Client: The target is RNA polymerase subunit sigma-24 from Bacteroidota.

Target sequence: MTTPLITDGVLIKRYIDGNNAAFETLLKRHRSRILSSIYLLVGDRYVAEDIFQETFIKVIHSIQKGKYNHEDKFLPWVLRIARNMSIDTIRARKRMPVVVDTEGRDVFDSLGITVESQEEYRVAKDDIDILRQWIWELPEDQREVLILRQYADLSFKEIAALTETNINTCIGRMHYAILNLRKKMQKSVAKVK

Starting minibinder sequence: MNSEKMSLAITIIQILVVNNPANDKKVQRILDDDDDDDDDDKMDRILRLLSRRSLRRLIRYLGIDDDDIDDDASKEELIRAIRRYLRQ

Structure prediction before any mutation:
């Protein structure tokens, strides 16, 4: 007995043919990864949910106009739209996103983080908040590559195409993102002592 | 009743509720209900689940002209505007 995984391409074709349930499946399949990526880019839960909604509205319009290109994977295509909206939103607001968000744990809960006790939950939440702060403190270009690689699971080739940079630049940005995070982690451990 | 407009409205509503599990489940139950309710009654029930903010976003995403809709319009007024559009 097997449960075959229906590809994104098949779901899109079924949606084009009038199957709204296929779109629901597609939407739910990618919800957590896309929403988390947007949230880490913009740092505000309400802004991230708005961008998520606007992104998928543009996605359905593009699919209906026959402009979806099956040569690319669905997730990188959607993330290109979301990233462009995120950048536009950040530029329009010209302010630092609020990193600490009382509802921020809801976003990370949707990533499937599991804790067994109240004390483990508090410790896990504090570690997630600290990591989120360190990611936000990265230079913007390093933060973007880190998010797309680690949270959206894009290849460096896909990231280079999406950001309109060369692949070696993306690899370098990831390298320095990791180095910067290591510095923050080492500094944090030293202070605890 | 315009089936293309109805299908688009349902798709947009699915986008609007996907990150709120309680509302998502309620919308899905109404959509899966095979009773003899017509689509207009189902849509009315779904629209009443949405917040004023979500109703305004649905109006905008459907392309409904909102020049005549006050910033403080009631939920009922917003639902009437959407239902009027869907009947055309």
């Amino acid at each position: 007995m097997t449960t075959p995984l229906i590809t994104d391409g098949v779901l899109i074709k079924r949606y084009i043919d009038g199957n709204n349930a296929a779109f629901e499946t597609l939407l739910k399949r990618h919800r957590s990864r896309i929403l988390s990526s947007i949230y880490l880019l913009v740092g505000d839960r309400y802004v991230a949910e708005d961008i998520f909604q606007e992104t998928f509205i543009k996605v359905i319009h593009s699919i209906q106009k026959g402009k979806y290109n099956h040569e690319d994977k669905f997730l990188p295509w959607v993330l290109r739209i979301a990233r462009n909206m995120s950048i536009d939103t950040i530029r329009a607001r010209k302010r630092m996103p609020v990193v600490v968000d009382t509802e921020g744990r809801d976003v990370f809960d949707s990533l499937g983080i599991t804790v067994e006790s109240q004390e483990e939950y508090r410790v896990a939440k504090d570690d997630i908040d600290i990591l989120r702060q360190w990611i936000w403190e990265l230079p913007e270009d390093q933060r973007e590559v880190l998010i797309l690689r680690q949270y959206a699971d894009l290849s460096f080739k896909e990231i280079a195409a999406l950001t309109e940079t060369n692949i070696n630049t993306c690899i370098g940005r990831m390298h320095y993102a990791i180095l910067n995070l290591r510095k923050k982690m080492q500094k944090s451990v030293a202070k605890v002592k | 009743m315009n089936s293309e407009k109805m299908s688009l409205a349902i798709t947009i509503i699915q986008i609007l509720v996907v990150n709120n599990p309680a509302n998502d489940k309620k919308v899905q139950r109404i959509l899966d209900d095979d009773d003899d309710d017509d689509d207009d009654d189902k849509m009315d029930r779904i629209l009443r689940l949405l917040s004023r903010r979500s109703l305004r976003r649905l109006i905008r995403y459907l392309g409904i002209d909102d020049d005549d809709i006050d910033d403080d319009a009631s939920k009922e007024e917003l639902i009437r505007a959407i239902r009027r559009y869907l009947r055309q």

Consultant: Every structure and binding outcome here comes from computation, and none has been measured.

Client: How would you characterise the binding outcome of V18A, in the binder's first helix?

Consultant: Predicted binding is greatly impaired. V18 nestles against the target's L27, K28, R31 and F52, whereas the alanine variant has no reliable pose. A lone methyl group probably cannot fill the space among those side chains, so the starting design remains the running best.

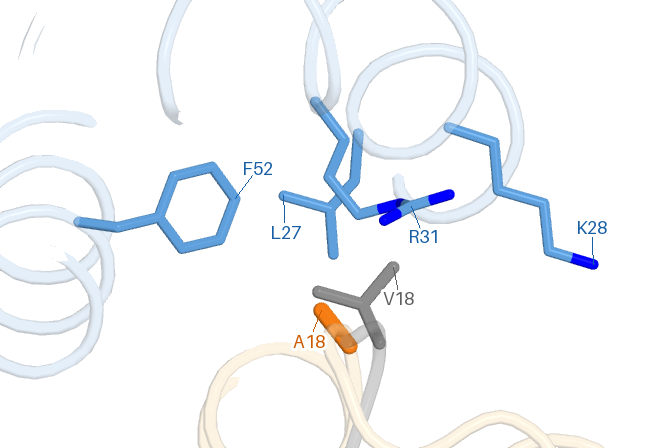
V18A beside the target's L27, K28, R31 and F52, with the old side chain gray, the new one orange and target residues blue. Dashes in these pictures mark polar contacts in a single prediction; the text counts only contacts that most of the models share.

Client: What is the net effect on binding of Y61F, in the fourth helix?

Consultant: A predicted net gain. Tyrosine lies against the target's E54 and I57 and hydrogen-bonds to E54. Phenylalanine gives up that bond but keeps the packing and adds the target's Q53, suggesting that the ring matters more than the hydroxyl. Elsewhere, binder I15 reaches target L27, while binder T11 loses its hydrogen bond to target N20. Y61F is carried forward.

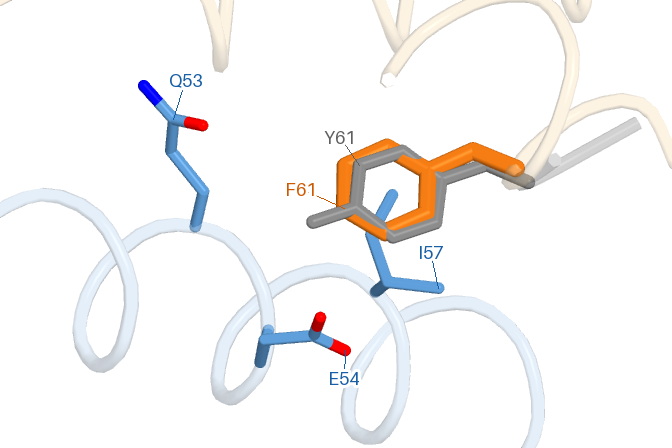
Y61F with the target's Q53, E54 and I57.

Client: Is F61Q a neutral change as far as binding goes?

Consultant: No, it's predicted to be highly detrimental. Glutamine still touches the target's I57 but lets go of Q53 and E54. New hydrogen bonds elsewhere, including one from the backbone of binder L16 to target Q53, do not compensate. A flexible amide seems a poor substitute for a broad ring, and F61 stays.

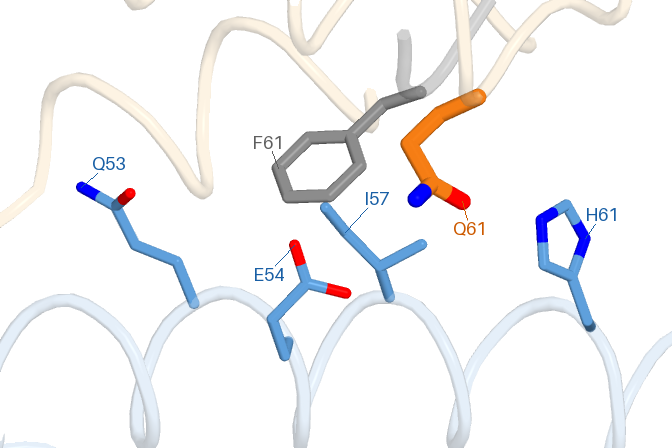
F61Q with the target's Q53, E54, I57 and H61.

Client: What do you predict R60E, one residue earlier, does to target engagement?

Consultant: Probably much weaker engagement. R60 forms a salt bridge with the target's E54, and glutamate finds no lasting partner. Reversing the charge likely turns attraction into repulsion along this acidic stretch, so arginine is kept.

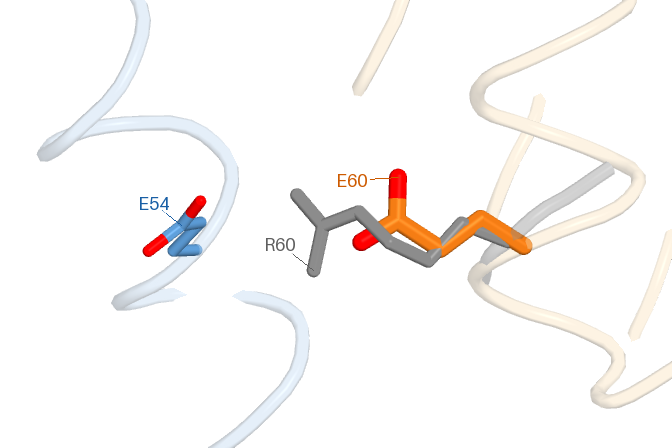
R60E with the target's E54.

Client: Does the D70P variant, altered in a binder loop, hold on to the target more tightly?

Consultant: Seemingly yes, according to the prediction. Neither residue makes steady contact with the target, and binder V18 even loses its packing against target R31, so the contacts don't explain the gain. Proline might stiffen the loop, or shedding a negative charge might help. D70P joins the running best.

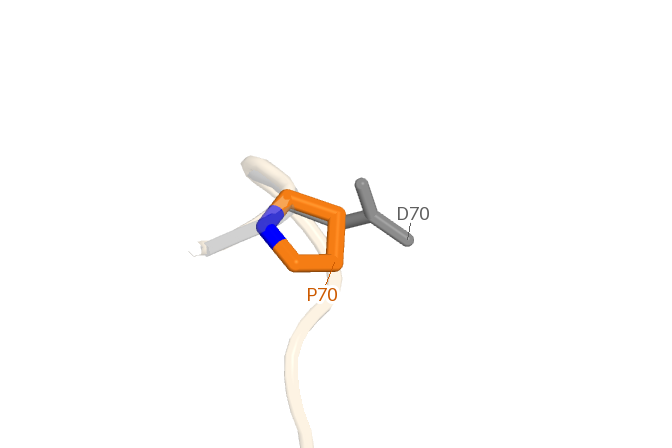
D70P, with the old binder laid onto the new pose and no target residue near enough to draw.

Client: In terms of binding, is R57S, in the fourth helix, an improvement or a regression over the running best?

Consultant: A large predicted regression. R57 forms salt bridges with the target's D50 and E54 and a hydrogen bond with Q53. With serine, the model cannot place the binder with confidence. Serine has neither the reach nor the charge to span those residues, which plausibly accounts for the loss. R57 stays.

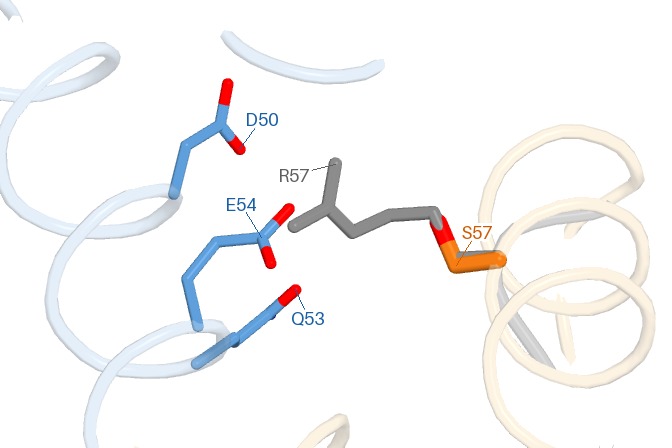
R57S with the target's D50, Q53 and E54, the variant laid onto the earlier design's pose.

Client: How would you characterise the binding outcome of F61N?

Consultant: Impaired binding is predicted. In the running best, F61 rests on the target's E54 and I57, and asparagine retains only I57. Binder I15 and V18 gain some packing, but not enough to compensate. Both amides fall short here, pointing again to the value of an aromatic surface, and phenylalanine remains.

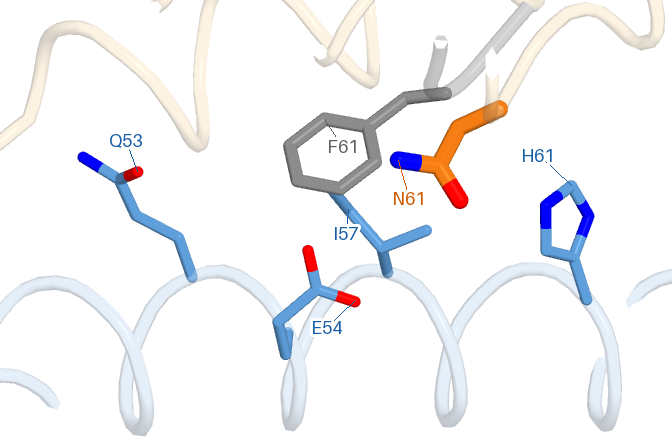
F61N with the target's Q53, E54, I57 and H61.

Client: What is the net effect of N19R, in the loop after the first helix?

Consultant: A large net loss in predicted binding. N19 hydrogen-bonds to the target's R31 and E49 and sits against L35 and E49. The arginine variant yields no dependable pose. Although E49 could offer it a partner, arginine may be too bulky here, and it would bring positive charge near R31. N19 is retained.

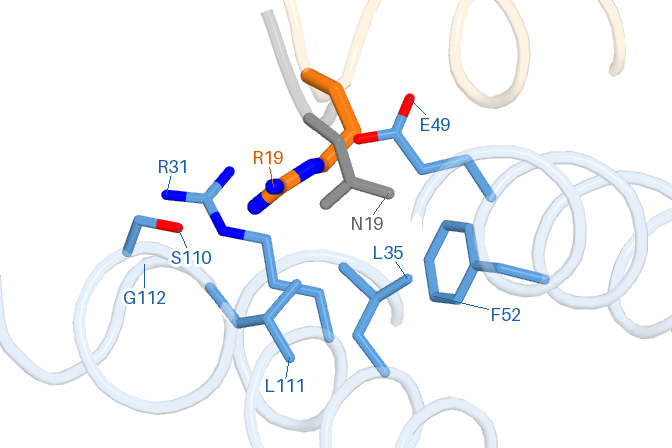
N19R with the target's R31, L35, E49 and F52 among the residues drawn.

Client: Is T11P, in the first helix, neutral for binding?

Consultant: No, it's predicted to be beneficial. Threonine contacts the target's Y15, F23 and I60 and hydrogen-bonds to N20. Proline keeps only Y15 and F23, and binder S7 also loses its bond to N20. Proline usually disrupts helices, and the lost contacts don't explain a gain, though its nonpolar ring may suit these aromatic neighbours. T11P is carried forward.

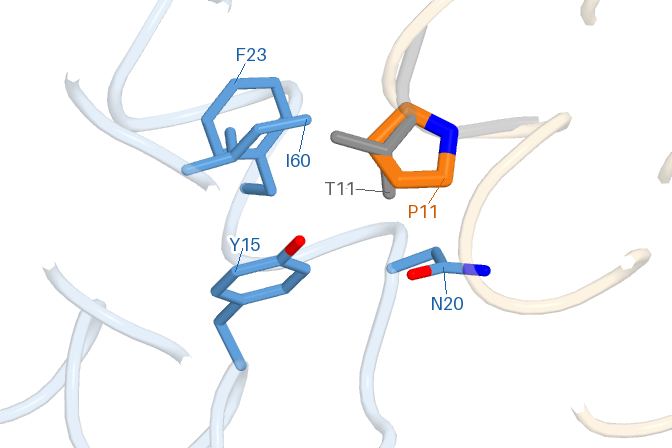
T11P with the target's Y15, N20, F23 and I60.

Client: What consequence do you predict for engagement from I15L, a turn further along?

Consultant: Probably far weaker engagement. I15 fits among the target's F23, L27, Q53, F56 and I60, while leucine leaves the binder without a trustworthy pose. The two side chains are similar in size and hydrophobicity but branch at different carbons, so this pocket appears to select for shape. I15 stays.

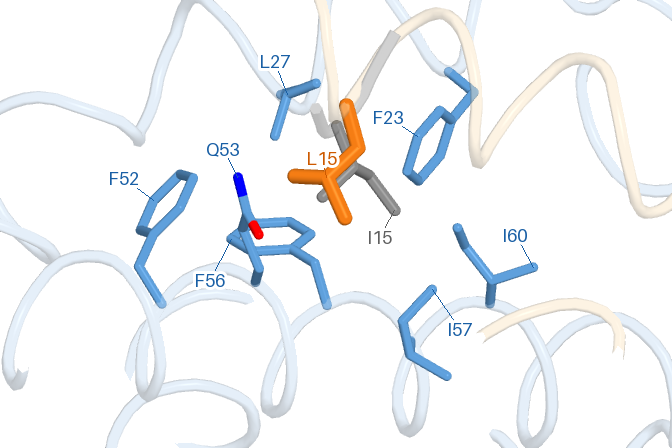
I15L with the target's F23, L27, F52, Q53, F56, I57 and I60.

Client: Does the Q28R variant, altered in the second helix, hold on more tightly?

Consultant: Seemingly not; its predicted grip stays similar. Q28 leans on the target's E24 and hydrogen-bonds to it, whereas arginine only grazes it. An opposite charge nearby does not guarantee a salt bridge, and the original bond appears dispensable. The running best keeps Q28.

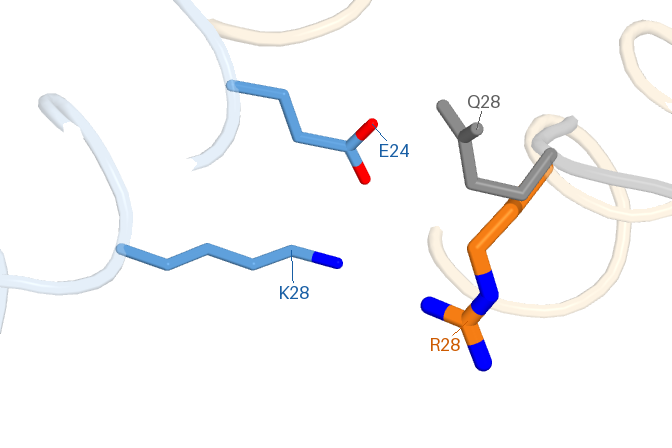
Q28R with the target's E24 and K28.

Client: Is I46M, in the third helix, an improvement or a regression?

Consultant: A predicted improvement. Neither side chain has a steady target contact, but the interface shifts. Binder P11 reaches target I60, and binder Q14 gains packing on target F23 and a hydrogen bond to the N20 backbone, while binder N19 loses its bond to target R31. Methionine may act indirectly, adjusting how the binder presents its first helix. I46M enters the running best.

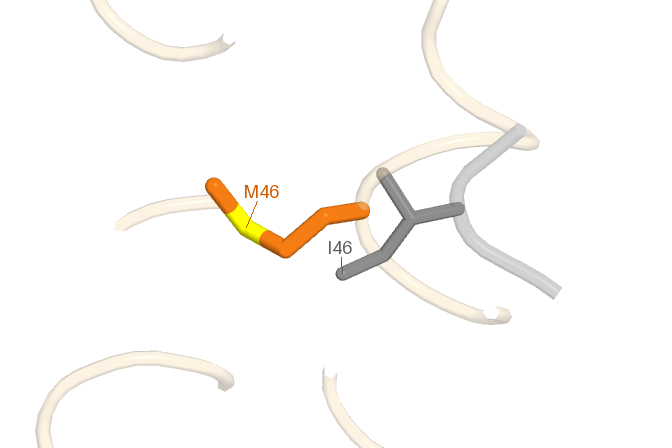
I46M, with no target residue near enough to draw.

Client: How would you characterise the outcome of V27S, in the second helix?

Consultant: Severely impaired binding, by prediction. V27 packs against the target's E24, and serine makes no stable contact. Binder I10 and Q14 also lose contacts around target N20 and F23, despite a new hydrogen bond between binder Q28 and target K28. Valine's nonpolar bulk may help seat this whole edge, and it stays.

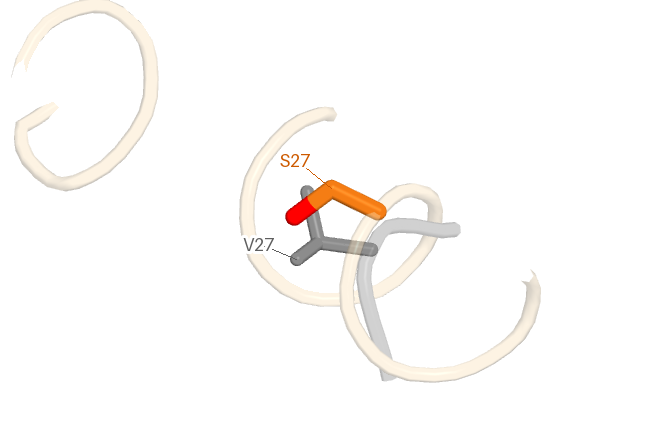
V27S, with the old binder laid onto the new pose and no target residue near enough to draw.

Client: What is the net effect of P21S, at the start of that helix?

Consultant: A large predicted net loss. P21 only brushes the target's R31, and serine has no steady contact, which alone explains little. However, binder Q14 loses its contacts with target N20 and F23, and binder N19 comes off target F52. Proline's rigidity may hold the neighbouring loop in position, so P21 is kept.

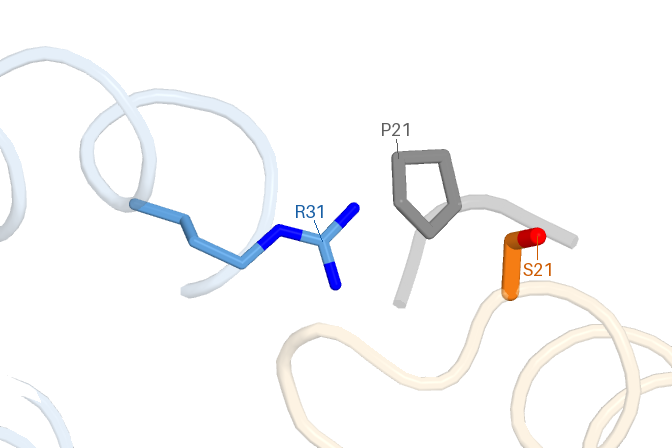
P21S with the target's R31.

Client: Is L8V, early in the first helix, a neutral change?

Consultant: Yes, it's neutral in the prediction. Leucine touches the target's H61, and the shorter valine makes no consistent contact. That peripheral packing seems to contribute little. With nothing gained, L8 remains.

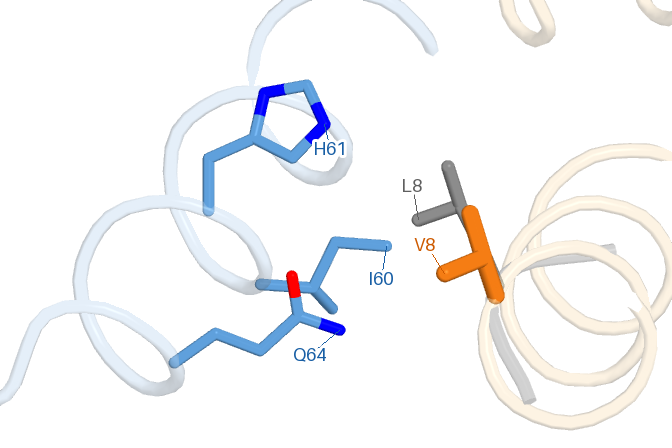
L8V with the target's I60, H61 and Q64.

Client: What do you predict for engagement with R57I?

Consultant: Probably much weaker engagement. Besides its salt bridges to the target's D50 and E54 and its bond to Q53, R57 now packs against D50 and hydrogen-bonds to its backbone. Isoleucine gives no convincing pose. Hydrophobic bulk apparently cannot replace that polar network, and arginine stays.

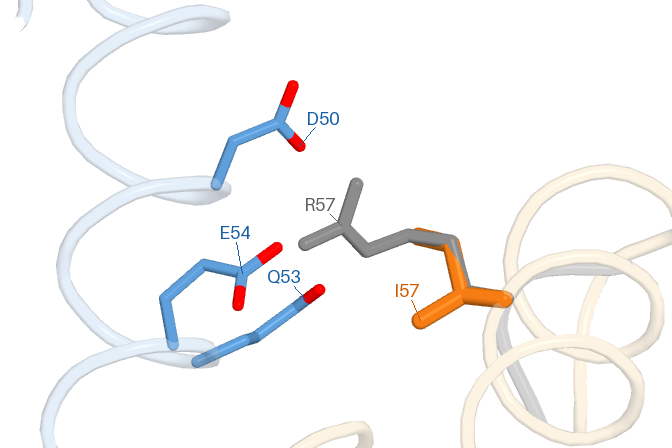
R57I with the target's D50, Q53 and E54, the variant laid onto the earlier design's pose.

Client: Does the R57N variant hold on more tightly?

Consultant: Seemingly not; its predicted grip loosens greatly. Arginine's network with the target's D50, Q53 and E54 shrinks to a glancing touch on Q53, and binder Q14 and I15 lose contacts too. Asparagine can hydrogen-bond but, like serine and isoleucine, is shorter and uncharged. The site seems to need length and positive charge, so R57 is retained.

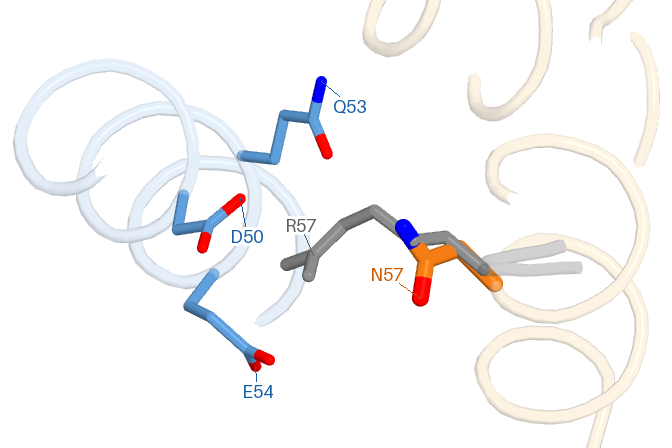
R57N with the target's D50, Q53 and E54.

Client: Is R53E, a turn earlier in the fourth helix, an improvement or a regression?

Consultant: A predicted regression. R53 lies against the target's Y46, hydrogen-bonds to it and forms a salt bridge with D50. Glutamate keeps none of this and is probably repelled by D50. Binder L16 also loses its packing on target Q53. R53 stays.

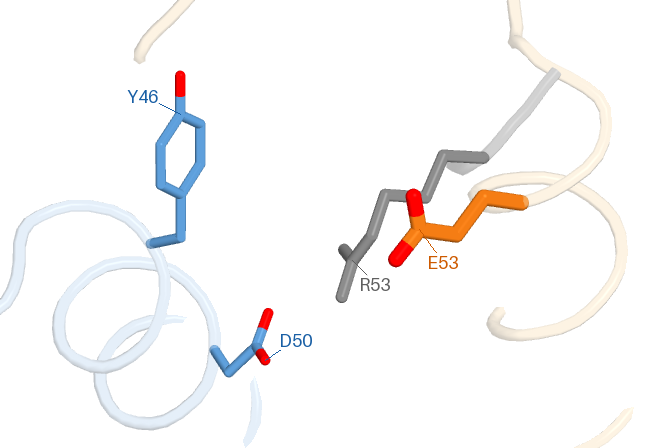
R53E with the target's Y46 and D50.

Client: Which design is best overall?

Consultant: The one carrying T11P+I46M+Y61F+D70P. It is predicted to bind far better than the starting design, with a confidently modelled interface.

Its sequence is: MNSEKMSLAIPIIQILVVNNPANDKKVQRILDDDDDDDDDDKMDRMLRLLSRRSLRRLIRFLGIDDDDIPDDASKEELIRAIRRYLRQ

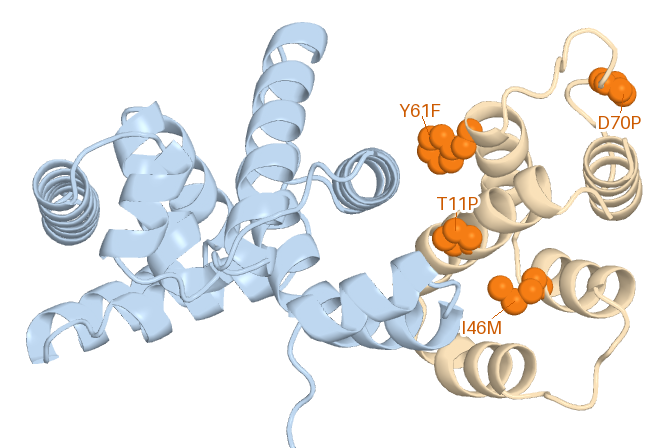
The whole final complex, with the target pale blue, the binder pale orange and side chains that differ from the start as orange spheres.

Client: What does this target want from a binder?

Consultant: The predictions favor closely fitted nonpolar side chains on the binder's first helix: isoleucine at 15 in the pocket around the target's F23, F56 and I60, valine at 18 against L27 and F52, and proline at 11 beside Y15 and F23. On the fourth helix, they favor arginines at 53, 57 and 60 facing the target's acidic D50 and E54, with phenylalanine at 61 over E54 and I57.

Around that core, they favor the binder's compact N19, rigid P21 and nonpolar V27, along with M46 and P70, whose benefits appear indirect. Binder positions 8 and 28 each tolerate the replacement tried.

For predicted binding, avoid acidic residues opposite the target's D50 and E54, and short, uncharged ones at binder position 57. Also avoid amides at 61, arginine at 19, serine at 21 or 27, and shrinking or reshaping the side chains at 18 and 15, where even a conservative replacement can cost the modelled fit.